# Mutating a helical minibinder against a bacterial DUF504 protein

The target was a bacterial DUF504 domain-containing protein: MAADDHPALSIEVGSLVVLHCANPREKHWGLLLQIDALGVVVRGLDLESVEDWLTQERSGSAALIAPSTFFVPTHRLVRIDLDESGPVVTGYGDRCRRECDRDVRLALLGKNDCDEAN

The starting design was a 64-residue, two-helix minibinder: SELLDEAYELWLGSREDMQRLRAEQRRVAEAGDPDQERLAEIRRRMREVEAELLRKYQELRARL

Co-folded model of the target and the binder:
């Protein structure tokens, strides 16, 4: 019945999300790489670091703040939100494209062969 | 379930390792002349702890 609560939207691999975690209380933002009964894997940042990361990406500065790939077990997950723009607040993915002229997925996955070779 | 508990225990073990590394990082960073090479090594070890947790999780996931 969970699908009935989200008729137009789904959270799936490839979604940009905000994770609300407990024990300890933490928030993370990033690209959802895996989701299953055991938990989730995200390529992203602590939510508190996202503003500074966007500034770094916009300016092209040396990468002092870098995304990481991390696992969060189901016991810690309180809620998963889609990262999307609302009427007042612009989502971080949209900000990355607008402010940094970058595809957020490529930026989060790093500037490896795919980013620079293509 | 047993797999859920195992996944959580894997994360708890990783957290313990990370807490030790953060304590060492604070100690080194608070020295009067912080050893930058030591700090870089601590950061590398922290990434290794994260990578190992991911590998163990993937092995556990394969049992689903």
């Amino acid at each position: 019945m969970a699908a009935d609560d989200h008729p137009a939207l789904s959270i799936e691999v490839g979604s940009l999300v905000v994770l609300h975690c407990a024990n300890p209380r933490e928030k993370h933002w990033g690209l959802l790489l895996q989701i299953d009964a055991l938990g989730v894997v995200v390529r992203g940042l602590d939510l508190e670091s996202v503003e500074d990361w966007l500034t770094q990406e916009r300016s092209g500065s040396a990468a002092l703040i870098a995304p990481s790939t991390f696992f969060v077990p189901t016991h810690r997950l309180v809620r998963i939100d889609l990262d999307e723009s609302g009427p007042v607040v612009t989502g971080y993915g949209d900000r990355c494209r607008r402010e940094c002229d970058r595809d957020v997925r490529l930026a989060l996955l790093g500037k490896n062969d795919c980013d620079e070779a293509n | 379930s047993e797999l859920l508990d195992e996944a959580y225990e894997l994360w708890l073990g990783s957290r313990e390792d990370m807490q030790r590394l953060r304590a060492e990082q604070r100690r080194v960073a608070e020295a009067g002349d912080p050893d930058q090479e030591r700090l870089a090594e601590i950061r590398r070890r922290m990434r290794e702890v994260e990578a190992e947790l991911l590998r163990k999780y993937q092995e556990l996931r394969a049992r689903l």

The site lay across the target's strands and adjoining loops, where Leu38, Val41, Phe71 and Pro73 offered a hydrophobic surface. Target Gln34 and Asp36 formed a polar edge facing the binder's second helix, while target His75 and Arg76 faced the first. The structures and binding effects described here are a model's predictions, presumably sensible estimates, and none was measured. Each trial was compared with the parent sequence, meaning the best design up to that point.

## 1. Leu60→Ile

Leu60, late in the binder's second helix, rested against target Leu38. With isoleucine there, predicted affinity was lower. Ile60 still reached Leu38, so the contacts left the loss unexplained, though a β-branched residue may suit the helix less well.

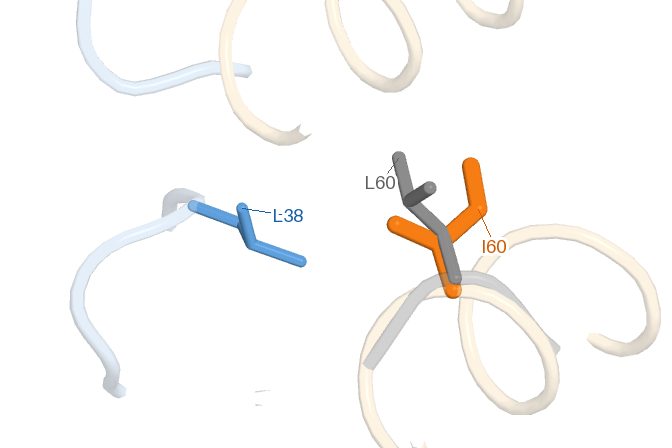
Leu60→Ile beside target Leu38, with the old side chain gray, the new one orange and the target residue blue. The close-ups each come from a single predicted structure, whose polar contacts are dashed; only those that persist from model to model count as bonds in the text.

## 2. Glu9→Gln

Glu9, on the binder's first helix, had no stable contact with the target. Removing its charge left predicted affinity about the same, and the parent sequence stayed. Gln9 found no partner either, and a new hydrogen bond from binder Tyr57 to target Gln34 brought no evident benefit.

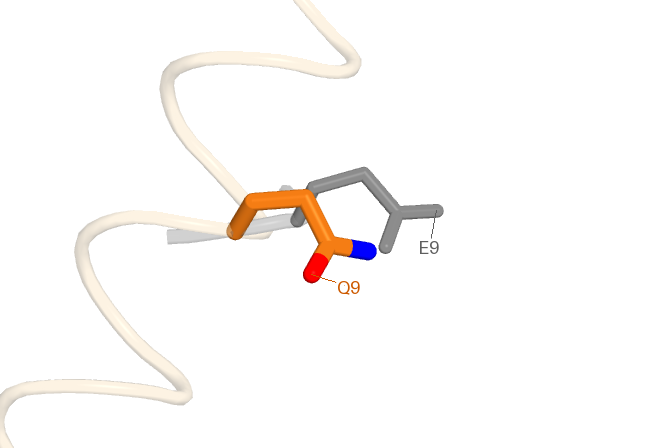
Glu9→Gln, with no target residue near enough to draw.

## 3. Asp5→Gly + Leu60→Ser

Binder Asp5 grazed target His75, while Leu60 lay against target Leu38. The calculation disfavored the pair. Gly5 made no lasting contact, Ser60 hardly reached Leu38, and the binder shifted, rearranging the first helix's contacts. Lost hydrophobic bulk and a more flexible helix could both have contributed.

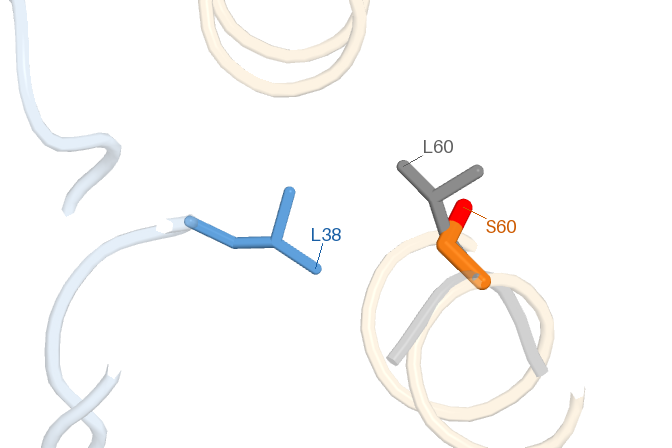
Leu60→Ser next to target Leu38.

## 4. Arg61→Thr

Binder Arg61 lay across target Gln34 and Asp36, forming a salt bridge with the latter. Threonine was predicted to be tolerated, without a gain that would carry it forward. Thr61 only brushed those residues and target Leu38, while binder Tyr57 gained a hydrogen bond to the backbone of target Gly39. The salt bridge appeared dispensable.

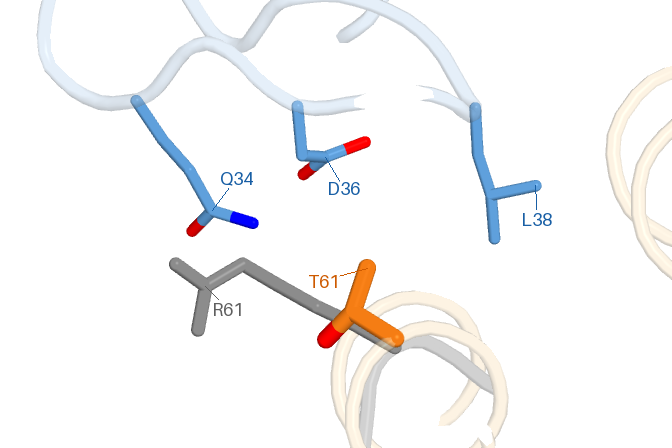
Arg61→Thr with target Gln34, Asp36 and Leu38.

## 5. Leu3→Thr

Near the binder's N terminus, Leu3 made glancing contact with target Leu38. The mutation was expected to reduce affinity. Thr3 actually settled against Leu38, and binder Leu4 reached target His75, but binder Leu64 left target Asp36. Threonine's modest helix propensity may have mattered more than this exchange.

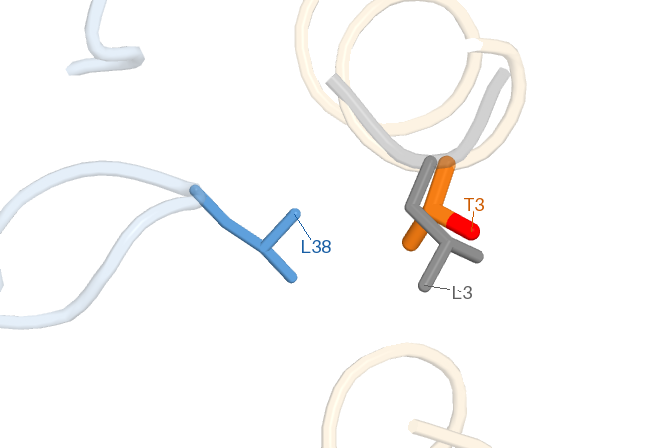
Leu3→Thr beside target Leu38.

## 6. Tyr57→His + Gln58→Tyr

Binder Tyr57 hydrogen-bonded to target Asp36 and also covered Leu38, Val41 and Phe71; its neighbor Gln58 hydrogen-bonded to target Gln34. Predicted affinity was far lower. His57 kept the Asp36 bond and touched Leu38 and Phe71 but lost Val41, while Tyr58 had no consistent partner. The smaller ring, the missing Gln34 bond or both could have been responsible.

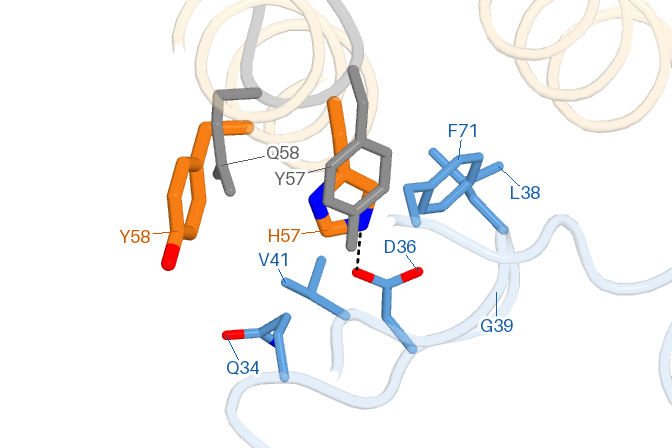
Tyr57→His + Gln58→Tyr among target Gln34, Asp36, Leu38, Val41 and Phe71.

## 7. Ala7→Phe

The methyl group of binder Ala7 sat against target Leu38 and Phe71. Phenylalanine was predicted to be severely damaging, and the binder could no longer be placed reliably. Most likely there was no room for a ring where the helix approached the target so closely.

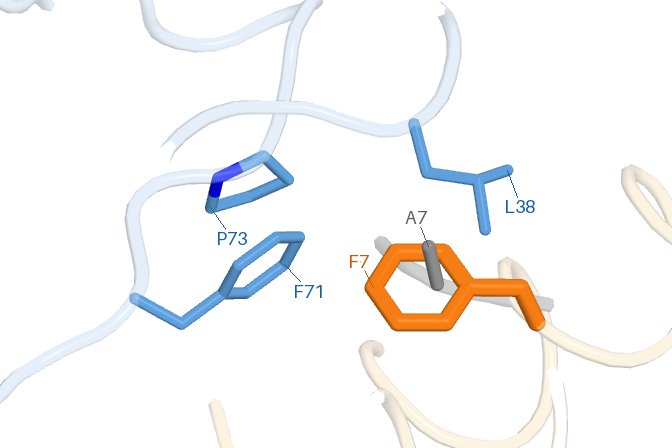
Ala7→Phe with target Leu38, Phe71 and Pro73.

## 8. Tyr8→Val + Tyr57→Leu

Binder Tyr8 leaned on target Pro73 and His75, and Tyr57 spanned target Asp36 and the hydrophobic surface. Replacing both rings was disfavored by the calculation. Val8 retained only His75, and Leu57 only Phe71. The aliphatic side chains probably covered too little surface, and leucine could not hydrogen-bond to Asp36.

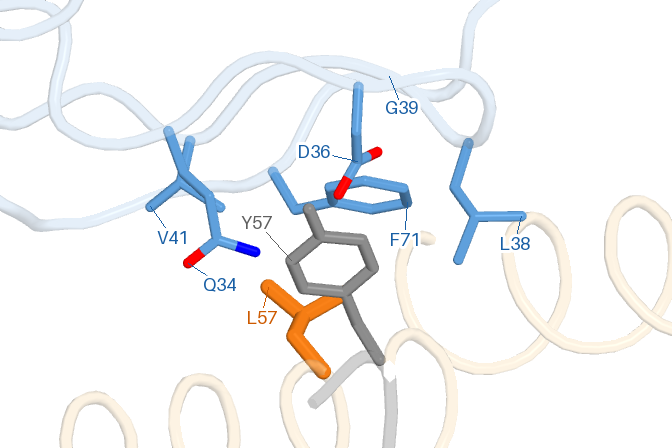
Tyr57→Leu among target Gln34, Asp36, Leu38, Val41 and Phe71.

## 9. Arg61→Glu

This mutation reversed the charge of binder Arg61, the salt-bridge partner of target Asp36. Predicted affinity fell. Glu61 put its carboxylate close to that of Asp36. Since neutral threonine had been tolerated, repulsion was a likelier cause than loss of the bridge.

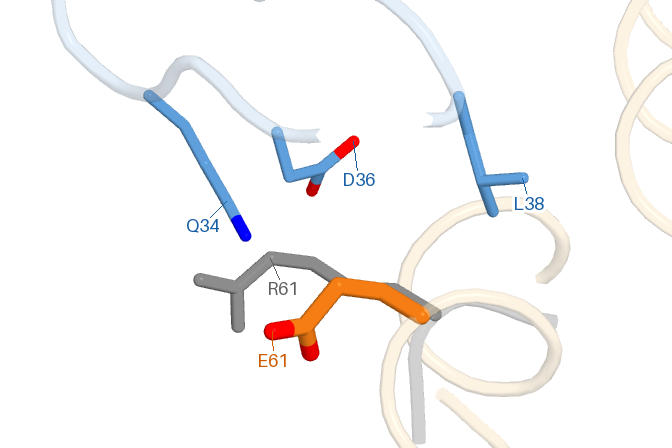
Arg61→Glu near target Gln34, Asp36 and Leu38.

## 10. Asp5→Met + Leu54→Asn

Binder Asp5 skimmed target His75, whereas Leu54 nestled against target Val41 and Thr69. Together the mutations were expected to reduce affinity. Met5 remained marginal and Asn54 lost both partners, although binder Arg22 and Glu50 gained polar contacts with target Asp46 and Ser68, respectively. Lost leucine packing was a plausible cause, but was not tested alone.

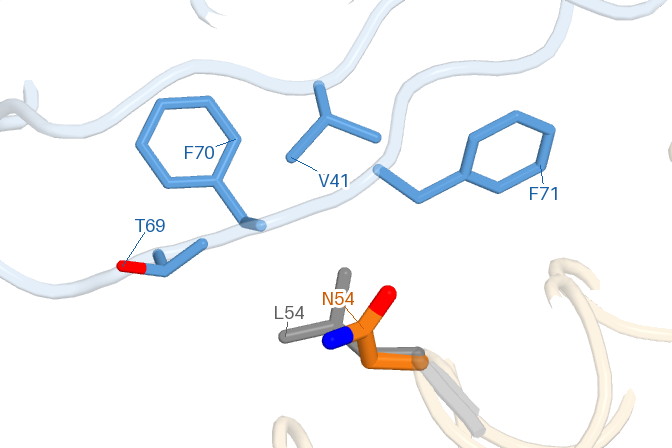
Leu54→Asn with target Val41, Thr69, Phe70 and Phe71.

## 11. Arg47→Gln + Leu60→Gly

Binder Arg47 had no regular partner on the target, while Leu60 met target Leu38. The calculation strongly disfavored this combination and gave no dependable binding geometry. Glycine may have both removed packing and loosened the helix, though a contribution from Gln47 could not be excluded.

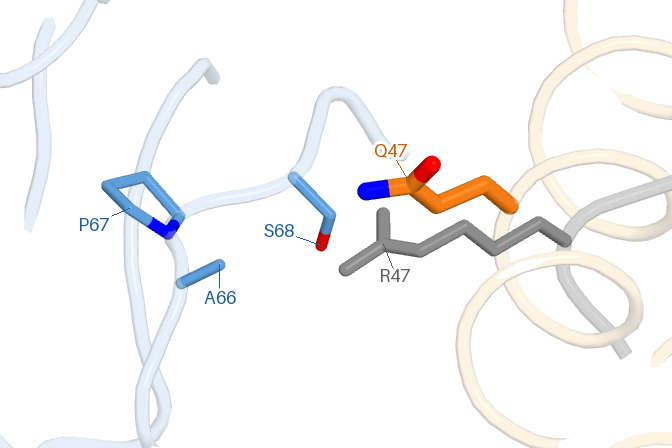
Arg47→Gln near target Ala66, Pro67 and Ser68.

## 12. Ala7→Gly + Leu60→Gln

Binder Ala7 and Leu60 met target Leu38 from different helices, with Ala7 also touching target Phe71. Predicted affinity was much lower, and the binder's placement became uncertain. Stripping nonpolar contact from two sides of Leu38 perhaps undermined the whole site.

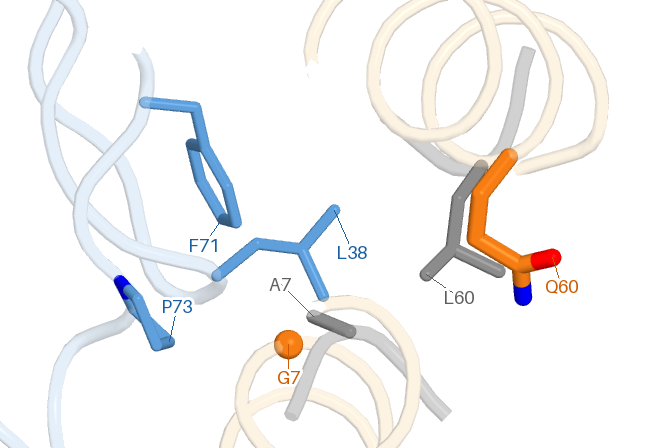
Ala7→Gly + Leu60→Gln with target Leu38, Phe71 and Pro73.

## 13. Leu4→Val + Arg61→Leu

Binder Leu4 touched target Leu38, and Arg61 engaged target Gln34 and Asp36. The pair was predicted to be damaging. Val4 contacted target His75 instead, Leu61 lay against Asp36 and Leu38, and binder Ala7 lost Leu38. Disturbed packing or a greasy group beside the aspartate might explain the result.

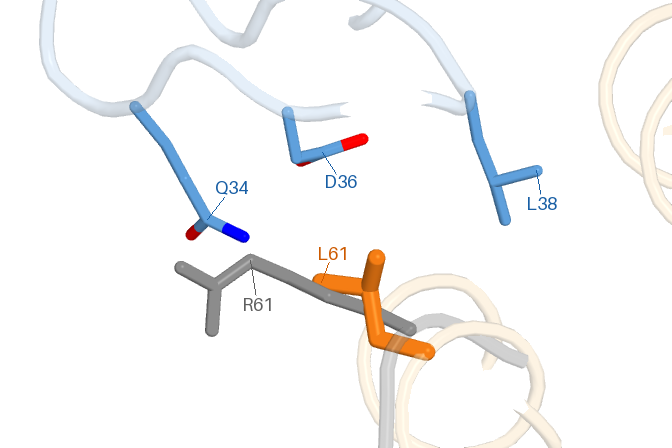
Arg61→Leu beside target Gln34, Asp36 and Leu38.

## 14. Leu4→Gln

Here a polar amide replaced binder Leu4, which rested on target Leu38. The mutation was expected to enhance affinity and entered the parent sequence. Gln4 kept that contact and hydrogen-bonded to the backbone of target Ala37, probably the source of the gain. Elsewhere, binder Tyr8 reached target Arg76, while binder Ala7 lost Leu38.

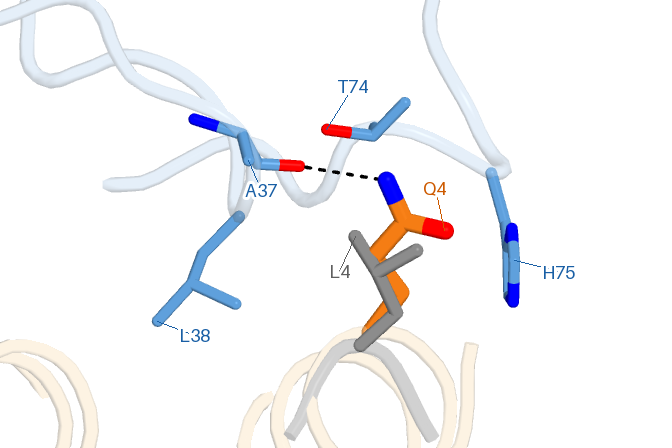
Leu4→Gln with target Ala37, Leu38, Thr74 and His75.

## 15. Leu3→Ile + Tyr8→Arg

Binder Leu3 lightly touched target Leu38, and Tyr8 now spanned target Pro73, His75 and Arg76. Predicted affinity dropped sharply. Ile3 met Leu38 more fully, but Arg8 held only His75, and binder Asp5 lost a hydrogen bond to that histidine. Trading a ring for a positive charge near Arg76 may have hurt, as may β-branching at position 3.

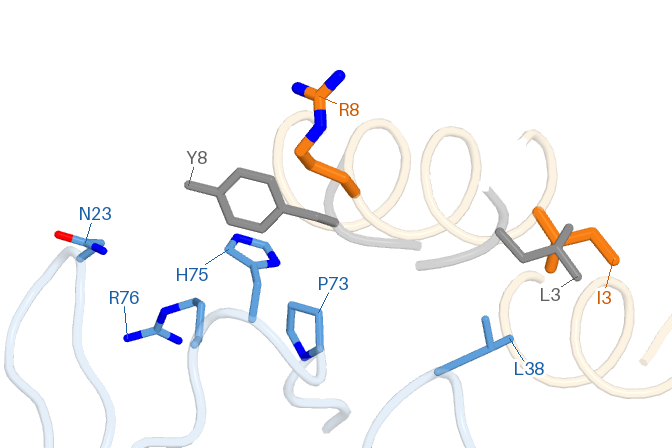
Leu3→Ile + Tyr8→Arg with target Asn23, Leu38, Pro73, His75 and Arg76.

## 16. Arg22→Lys + Glu59→Ala

Neither binder residue had a persistent target contact. The calculation favored the pair, and both joined the parent sequence. Lys22 formed a salt bridge with target Glu26, while Ala59 stayed out of contact. Binder Arg43 also hydrogen-bonded to the backbone of target Leu64, and binder Glu50 reached target Phe70. The wider footprint or alanine's preference for helices could have helped.

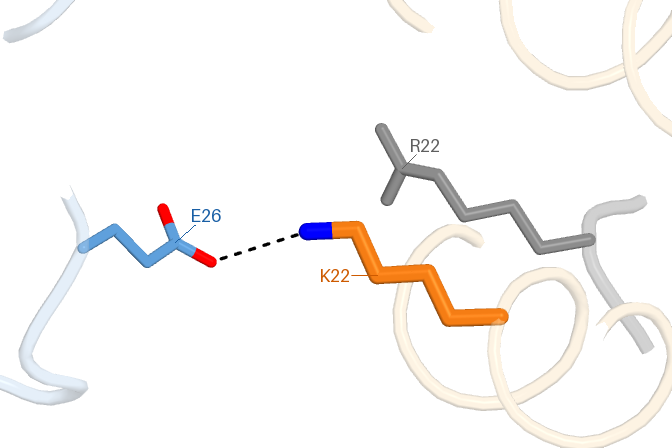
Arg22→Lys beside target Glu26.

## 17. Gln4→Leu + Gln58→Tyr

Both binder glutamines made hydrogen bonds, Gln4 to the backbone of target Ala37 and Gln58 to target Gln34. Replacing them lowered predicted affinity. Leu4 kept only target Leu38, and Tyr58 just grazed target Gln34 and Val41. This fitted the earlier preference for Gln4, although Tyr58 may have added to the cost.

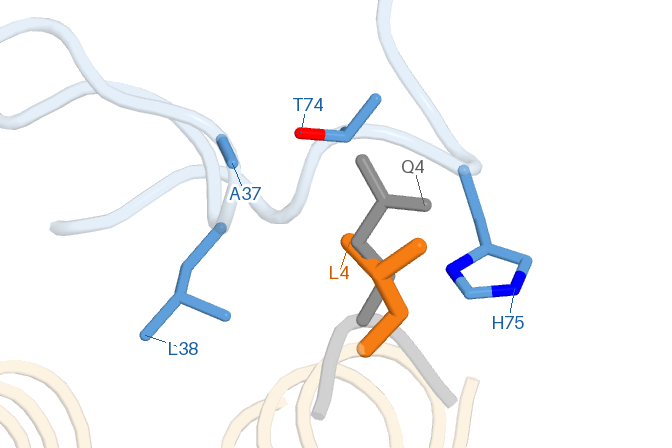
Gln4→Leu with target Ala37, Leu38, Thr74 and His75.

## 18. Trp11→Gly

The indole of binder Trp11 lay against target Pro24, Pro73 and Arg76. Its removal was predicted to be advantageous and was kept. Gly11 scarcely met target Phe71 and Pro73, but the binder shifted, bringing its Leu3 and Ala7 onto target Leu38 and its Arg15 onto target Pro24. Binder Gln4, Asp5 and Tyr8 gave up contacts with target Leu38, His75 and Arg76, respectively. The bulky ring had perhaps prevented a better seating of the helix.

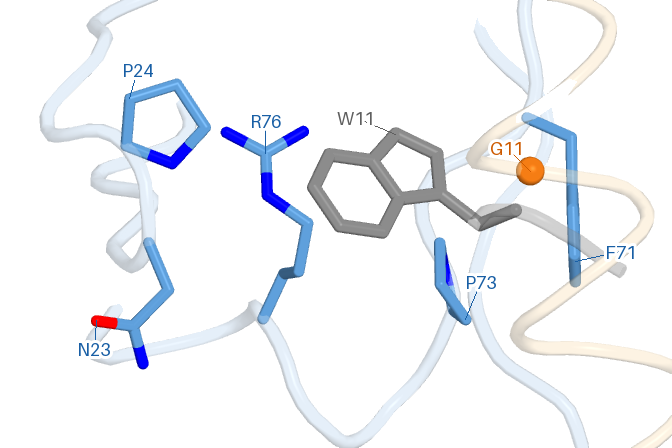
Trp11→Gly with target Asn23, Pro24, Phe71, Pro73 and Arg76.

## The final design and what the target wants

The best design carried Leu4→Gln + Trp11→Gly + Arg22→Lys + Glu59→Ala, with a confidently modelled interface and far higher predicted affinity than the start.

Its sequence was: SELQDEAYELGLGSREDMQRLKAEQRRVAEAGDPDQERLAEIRRRMREVEAELLRKYQALRARL

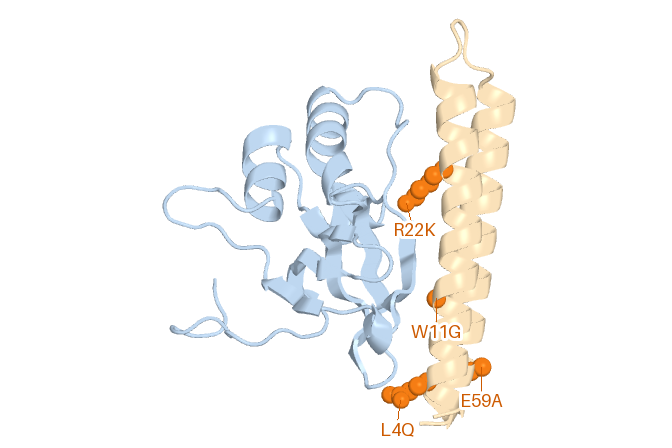
The final complex, with the target pale blue, the binder pale orange and side chains that differ from the start as orange spheres.

The predictions favored nonpolar cover for target Leu38 and Phe71, supplied in the final binder by Leu3, Ala7, Leu10, Leu53 and Leu64, with Leu54 alongside on target Thr69. Binder Tyr57 was central, combining broad packing with a hydrogen bond to target Asp36. They also favored a small residue at position 7, leucine at 60, glutamine over leucine at 4, glycine over tryptophan at 11 and, on evidence from paired mutations only, tyrosine at 8 and 57.

Complementary charges lined the final modelled rim, with binder Arg15, Glu50 and Arg61 pairing with target Glu26, Arg43 and Asp36, respectively, although position 61 also accepted threonine. The calculations argued against an acid at 61, a large ring at 7 and threonine at 3, and against combinations that took away the leucine at 54 or 60.